The target is a Tetracyclin repressor-like C-terminal domain-containing protein from Streptomyces.

Target sequence: MATNWLKSLRDGISQPAIRTAVLAVTAQADHDPDSAQALVRIGQDRHASLNTLLEPSGVEIDDTEFTLLHGPVLARLFLDRGQVTDGFIDATVAQWLTTLDSSQRPGARRGR

Starting minibinder sequence: MSEAEFEILEEGYEAIKEEYEKFEKKFKEKGEPSEYEYLFFADIAAFYRGVKFVYEKNKAKRQ

Predicted starting complex, target first:
Amino acid sequence: MATNWLKSLRDGISQPAIRTAVLAVTAQADHDPDSAQALVRIGQDRHASLNTLLEPSGVEIDDTEFTLLHGPVLARLFLDRGQVTDGFIDATVAQWLTTLDSSQRPGARRGR
Amino acid sequence: MSEAEFEILEEGYEAIKEEYEKFEKKFKEKGEPSEYEYLFFADIAAFYRGVKFVYEKNKAKRQ
């Protein structure tokens, strides 16, 4: 599930017109409140979509866990300007699952 | 937003709208989409809605 979620993100945002539109909104967010609000809404929609898919597994991802999942893909694409291979995605998910187990699952307390 | 920024936004909006409409039609016609297809459409929809919001707000200001 997390692997497919990252593959879907990579493939969607790698389309040139989609990438250009999203980056334009991102670049304007510091001086355009509507752009800043749009980024918040996009993130909330994607976060909610992921949690809906995780619900049958009894897992709910918080904001930090959400950011840690997709951050490496966005950094590779936009900052490093590198290729996001399936191998990179697999490694990212493996590391993410490790952080999920060690930081926020000391009991059943985190079930939001 | 500058005129140059708006032109980039408008071009991006028109392109993402076209992609969204293609996938919306395809997704609606498909009986049971795969996990990947569902997630891909959900991402496109989220990006489309956000870009549309900014585009419409800025277009109104320029009229």

Nothing here is measured in the laboratory; structures and binding effects alike are computed predictions.

Trial 1. Say we put G50M into the binder. Gain, loss, or no real change in binding?

Prediction: Gain. G50, in the binder's second helix, only grazes target A38 and I42, whereas methionine rests against both and also reaches target V22 and V25. Glycine has no side chain, so the flexible, nonpolar methionine probably fills vacant space over this hydrophobic patch. The G50M design becomes the running best.

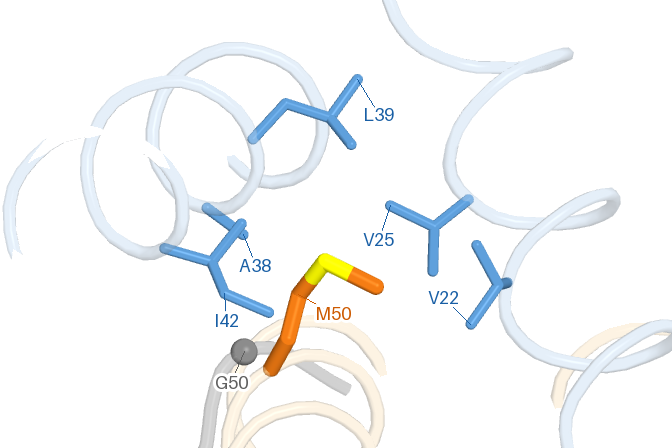
G50M beside target V22, V25, A38, L39 and I42, with the old side chain gray, the new one orange and target residues blue. The close-ups each come from a single predicted structure, whose polar contacts are dashed; only those that persist from model to model count as bonds in the text.

Trial 2. How does N58E rate as a modification to binding?

Prediction: Very harmful, most likely. Binder N58, late in the second helix, hydrogen-bonds to target D32. Glutamate bonds to target Q28 instead, and binder M1 and E5 lose contacts around target Q28, H31 and D32. Repulsion from the acidic D32 is a plausible cause, and a new salt bridge between binder K57 and target D34 does not compensate. N58 stays.

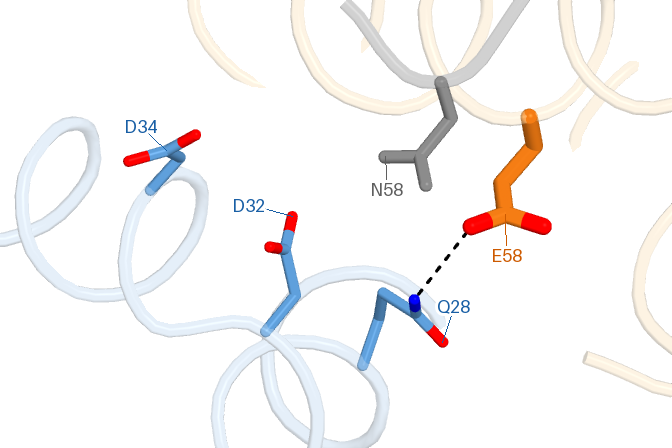
N58E with target Q28, D32 and D34.

Trial 3. How would E19A and K57R together change the interaction with the target?

Prediction: They would strengthen it. In the binder's second helix, K57 lies against target D34, and arginine keeps that contact while adding a salt bridge. Position 19, in the first helix, only brushes target A17 before and after, though nearby binder F23 now meets target Q15. The charge pair may help, but neither swap is tested alone. Both join the running best.

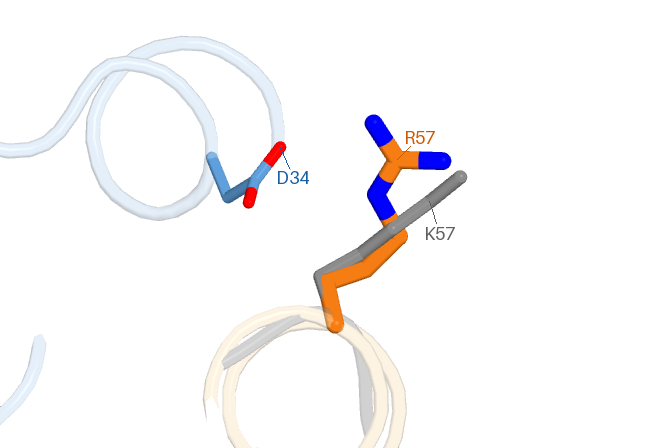
K57R with target D34.

Trial 4. What is the consequence of F40D for target engagement?

Prediction: Probably much weaker engagement. F40, in the binder's second helix, covers target D11 and G12 and makes a backbone hydrogen bond to target S8. The aspartate variant cannot be placed reliably on the target, so its contacts are unknown. Losing a broad ring and bringing a negative charge near D11 could both hurt. F40 stays.

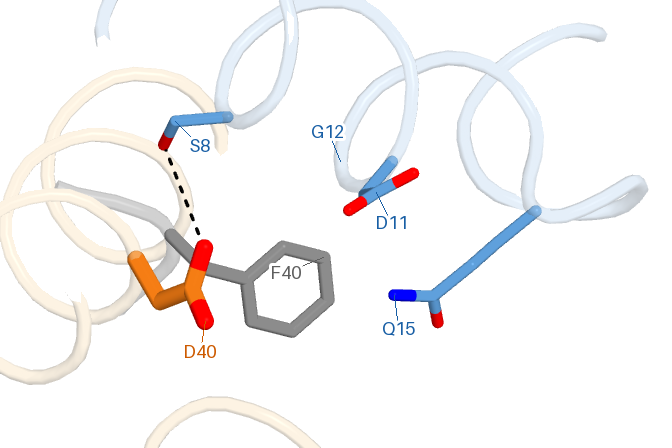
F40D with target S8, D11, G12 and Q15.

Trial 5. Does K61T improve binding, or is it a liability?

Prediction: Neither; it is about neutral. K61, near the binder's C terminus, forms a salt bridge with target D34, while threonine makes no lasting contact. The bridge may be dispensable because binder R57 already pairs with D34. The running best is unchanged.

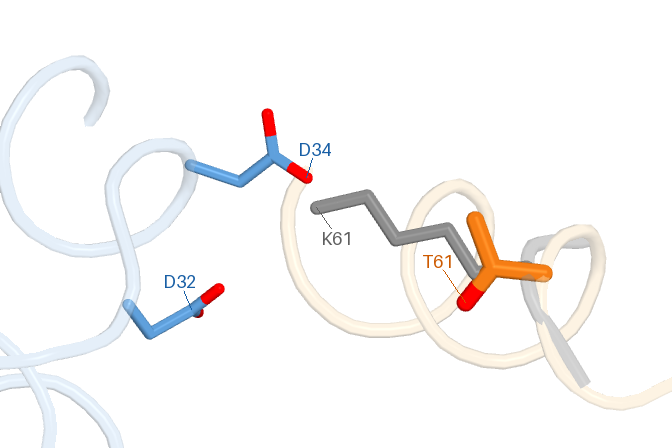
K61T with target D32 and D34.

Trial 6. Does the variant with L9V and F23I hold on to the target more tightly?

Prediction: Seemingly not; its grip stays similar. Both swaps lie in the binder's first helix. L9 skims target V25 and Q28, whereas valine settles against target A24. Isoleucine gives up most of the contact that F23 makes with target Q15. These nonpolar exchanges may each matter little, or may offset one another. Neither is kept.

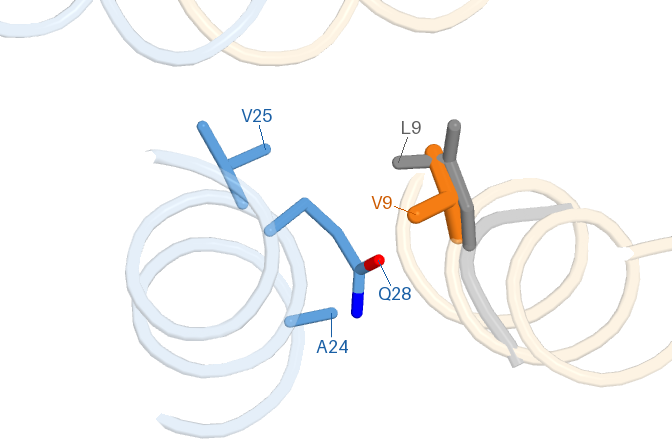
L9V with target A24, V25 and Q28.

Trial 7. Say we introduce A15Y. Gain, loss, or no real change in binding?

Prediction: A large loss. Alanine and tyrosine both touch target A17 from the binder's first helix, but with tyrosine, binder F23 loses target Q15 and binder F53 loses target A38. The big, rigid ring may shift how the binder sits, loosening contacts some distance away. A15 stays.

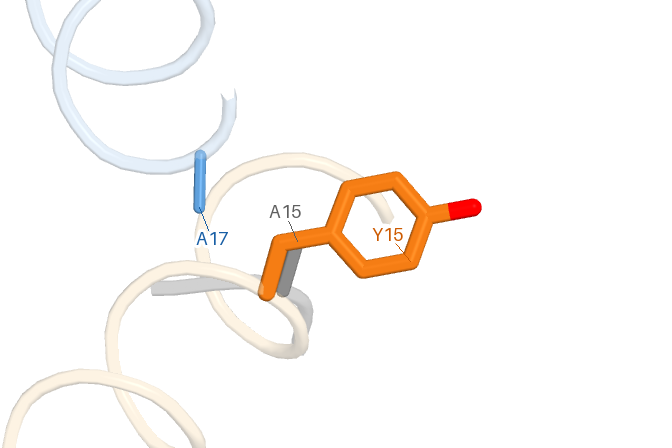
A15Y with target A17.

Trial 8. How does the pair E35T and R49Q rate as a modification to binding?

Prediction: Harmful, most likely. E35, early in the binder's second helix, touches target M1 and hydrogen-bonds to target N4; the shorter threonine does neither. Binder position 49 has no persistent partner as arginine or glutamine. Binder M50 and F53 also lose target L39 and A38, respectively. Lost reach at position 35 is a plausible cause, but the effects cannot be separated. Both swaps are dropped.

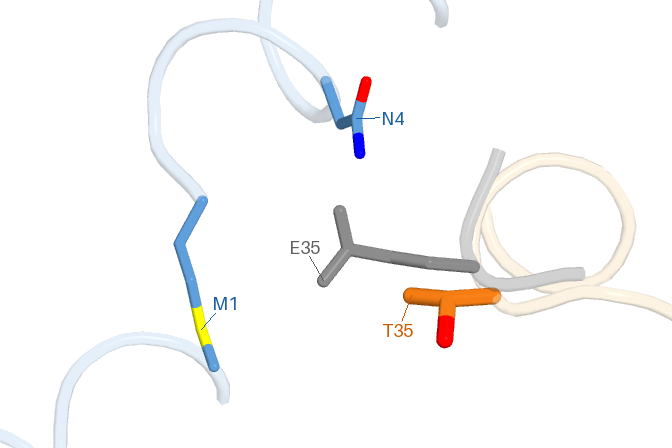
E35T with target M1 and N4.

Trial 9. How would M50Y change the interaction with the target?

Prediction: It would weaken it. Binder M50 nestles among target V22, V25, A38, L39 and I42. Tyrosine retains only I42 and otherwise lies against the charged target residues R41 and D45. Its stiff, polar-tipped ring apparently cannot follow the hydrophobic surface as methionine does, so size alone is not enough. M50 stays.

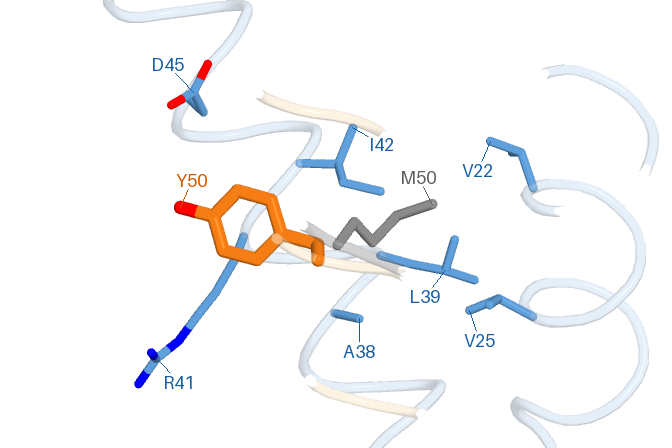
M50Y with target V22, V25, A38, L39, R41, I42 and D45.

Trial 10. What follows from R49K for target engagement?

Prediction: Probably no change in engagement. In the running best, R49 on the second helix has no stable hold on the target, and lysine makes only glancing contact with target D45. The swap preserves the positive charge and seems to have little to disturb. It is not carried forward.

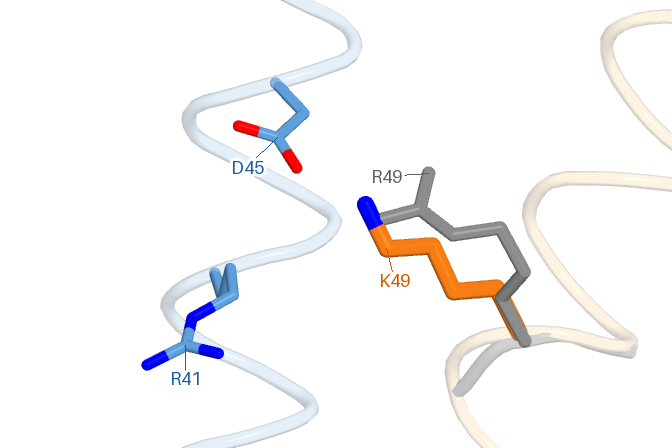
R49K with target R41 and D45.

Trial 11. Does combining D43Q with F47I improve binding, or is it a liability?

Prediction: It is a serious liability. Midway along the binder's second helix, D43 hydrogen-bonds to target S8 and the backbone of target L9, and forms a salt bridge with target R46. Glutamine touches S8 and L9 but hydrogen-bonds only to R46. One turn away, binder F47 spans target I13, I18, V22 and I42, while isoleucine misses I13 and V22. Weaker polar pairing, thinner hydrophobic cover or both could be responsible. Neither swap is kept.

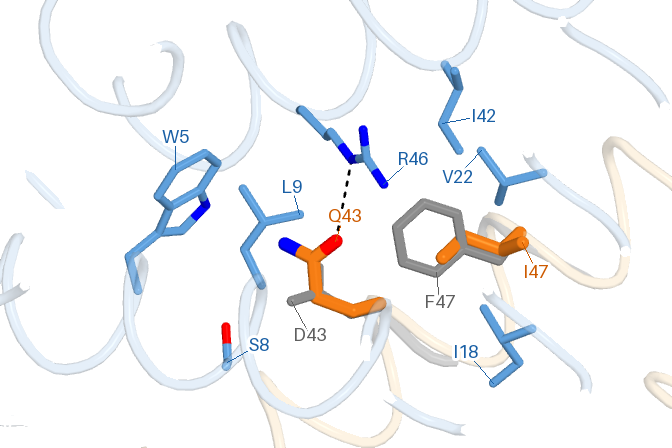
D43Q and F47I with target W5, S8, L9, I18, V22, I42 and R46.

Trial 12. Does the variant with E11K and N58Q grip the target more tightly?

Prediction: Seemingly not; its grip loosens. Position 11, in the binder's first helix, has no regular target partner with either charge. At binder position 58, glutamine preserves the hydrogen bond to target D32 and adds one to target D34. These contacts do not explain the decline. Both swaps are dropped.

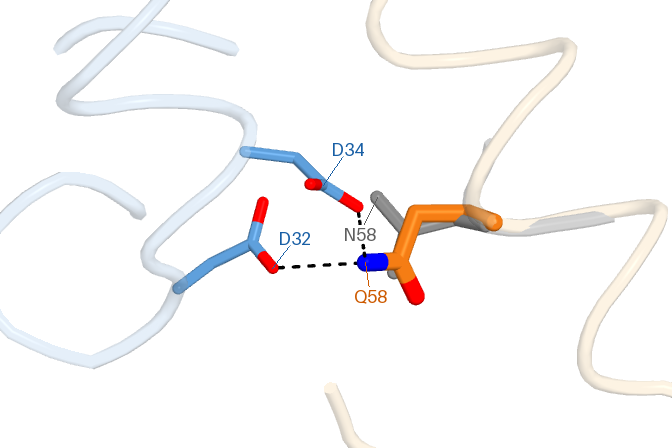
N58Q with target D32 and D34.

Trial 13. Say we make the swap E5S. Gain, loss, or no real change in binding?

Prediction: No real change. E5, early in the binder's first helix, hydrogen-bonds to target H31 and has a backbone hydrogen bond with target Q28. Serine lets go of H31 but still bonds to Q28, suggesting that a small polar residue suffices here. The running best keeps E5.

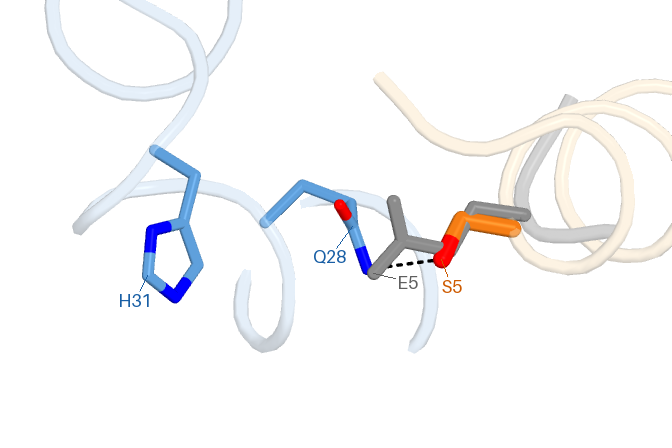
E5S with target Q28 and H31.

Trial 14. How does M50G rate as a modification to binding?

Prediction: Very harmful, most likely. Returning binder position 50 to glycine gives up target V22, V25 and L39 and leaves only faint contact with target A38 and I42. Binder A46 also parts from I42. Together with the tyrosine result, this suggests that the hydrophobic patch needs filling by a side chain that fits its shape. M50 stays.

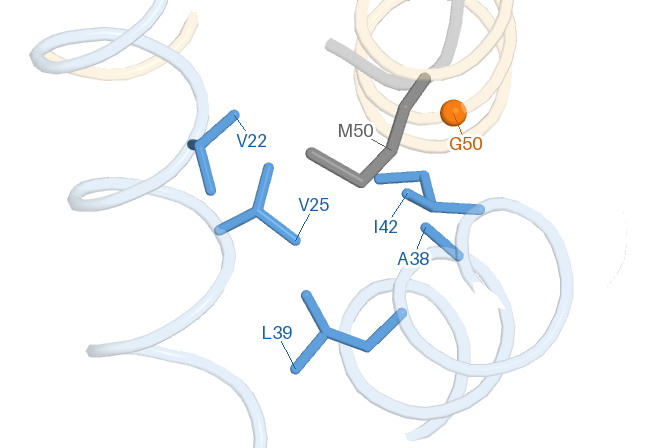
M50G with target V22, V25, A38, L39 and I42.

Trial 15. How would A15L and F47M together change the interaction with the target?

Prediction: They likely would not change it. Leucine at binder position 15 keeps target A17 and adds target T20. Methionine retains the partners of binder F47, namely target I13, I18, V22 and I42, and adds target G12. Elsewhere, hydrogen bonds to target S8 disappear. Flexible nonpolar side chains seem tolerated in this combination, although gains could be masking losses. Neither swap is kept.

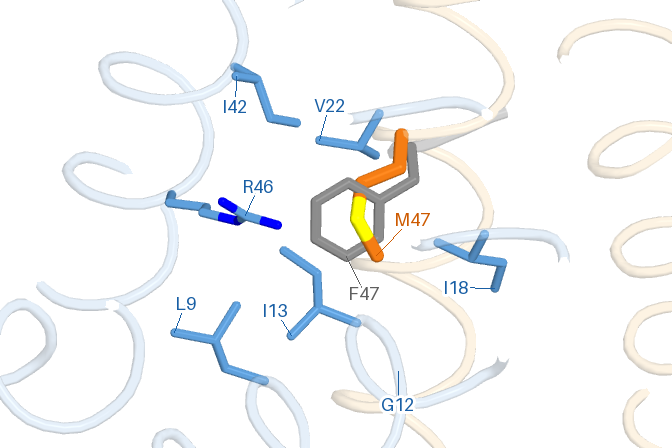
F47M with target L9, G12, I13, I18, V22, I42 and R46.

Trial 16. What does K28D mean for target engagement?

Prediction: Probably weaker engagement. Neither lysine nor aspartate at this site in the binder's first helix holds any target residue, so contacts offer no explanation. Aspartate is a poor helix former and reverses the charge, which might unsettle the binder itself. K28 stays.

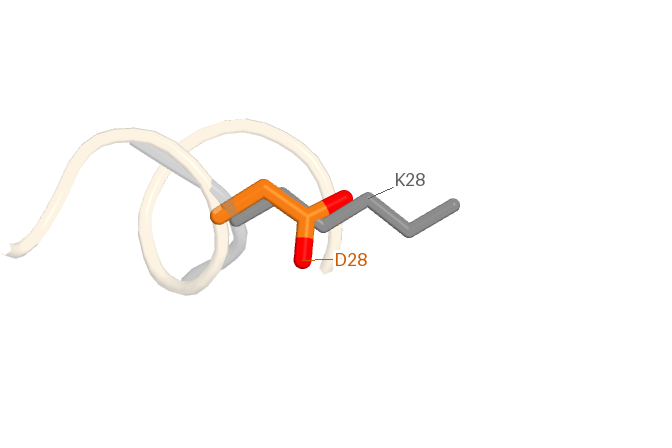
K28D, with no target residue near enough to draw.

Trial 17. Does combining I16Y with F53S improve binding, or is it a liability?

Prediction: It is a major liability. Tyrosine at position 16, in the binder's first helix, touches target I18 and A21 as isoleucine does, but binder F47 loses I18. In the second helix, F53 lies across target D34, Q37 and A38, and serine gives all of them up. The lost ring, crowding near I18 or both may be to blame. Both swaps are dropped.

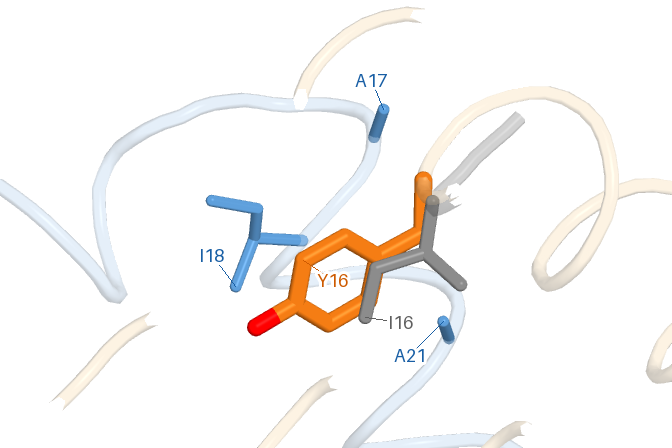
I16Y with target A17, I18 and A21.

Trial 18. Does the D43H variant hold on to the target more tightly?

Prediction: Seemingly yes. Histidine at binder position 43 gives up aspartate's salt bridge with target R46 but hydrogen-bonds to both R46 and target S8. The bond to the target's backbone moves from L9 to W5, and the ring presses against W5, S8 and L9. Adding close packing while still satisfying polar partners probably outweighs the lost charge pair. D43H joins the running best.

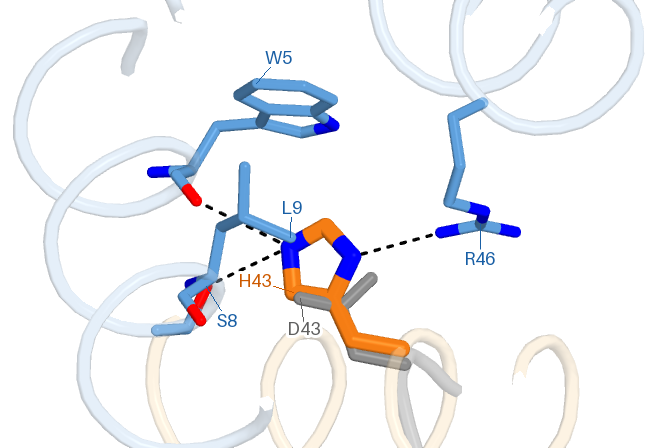
D43H with target W5, S8, L9 and R46.

Trial 19. Say we add N58Q on its own. Gain, loss, or no real change in binding?

Prediction: No real change. Like binder N58, glutamine hydrogen-bonds to target D32, and it also reaches target D34. A neutral amide of either length seems to suit this acidic spot, unlike glutamate. That points to E11K as the likelier problem in trial 12, though the running best has since gained H43. N58 stays.

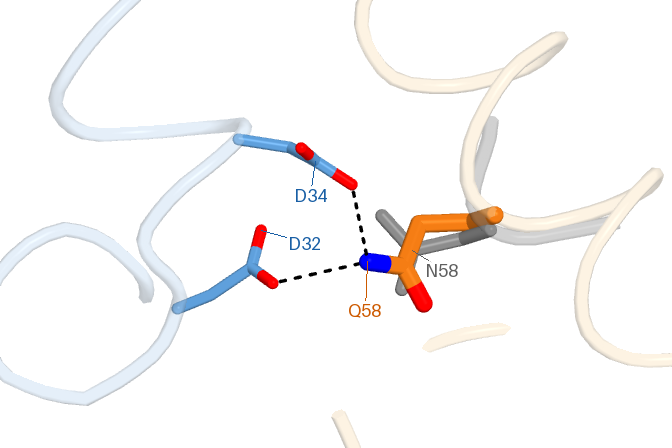
N58Q beside target D32 and D34.

The overall best is the design from trial 18, carrying E19A, D43H, G50M and K57R. It is predicted to bind far better than the starting design, and its interface is modelled with confidence.

Final sequence: MSEAEFEILEEGYEAIKEAYEKFEKKFKEKGEPSEYEYLFFAHIAAFYRMVKFVYERNKAKRQ

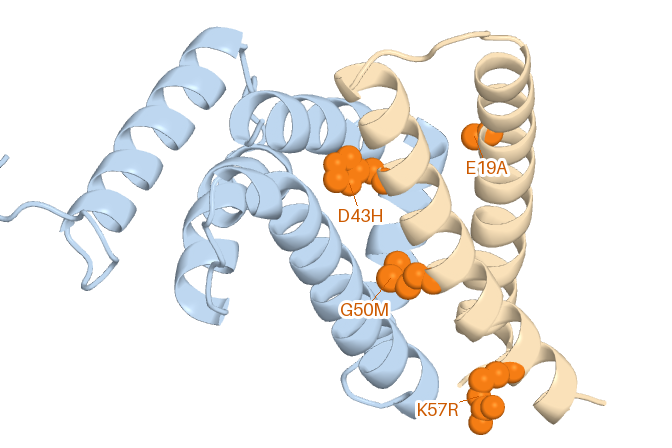
The whole final complex, with the target pale blue, the binder pale orange and the side chains that differ from the start as orange spheres.

Against this target, the predictions favor an interface carried mainly by the binder's second helix. At its center, they favor flexible, nonpolar methionine at position 50 against target V22, V25, A38 and I42, and a large hydrophobic residue at 47, either phenylalanine or possibly methionine. Position 43 does best with histidine, which both packs and hydrogen-bonds among target W5, S8, L9 and R46. Phenylalanine is favored at binder position 40, and paired swaps tentatively support keeping binder I16, E35 and F53. Facing the target's acidic D32 and D34, the predictions favor a neutral amide at 58 and, with credit shared with E19A, arginine at 57. Binder positions 5, 49 and 61 look more forgiving.

The predictions argue against acidic residues at binder positions 40 and 58, glycine or tyrosine at 50, and tyrosine at 15. They also advise caution with charge reversals in the first helix, at 28 and probably 11, even where the side chain has no apparent hold on the target.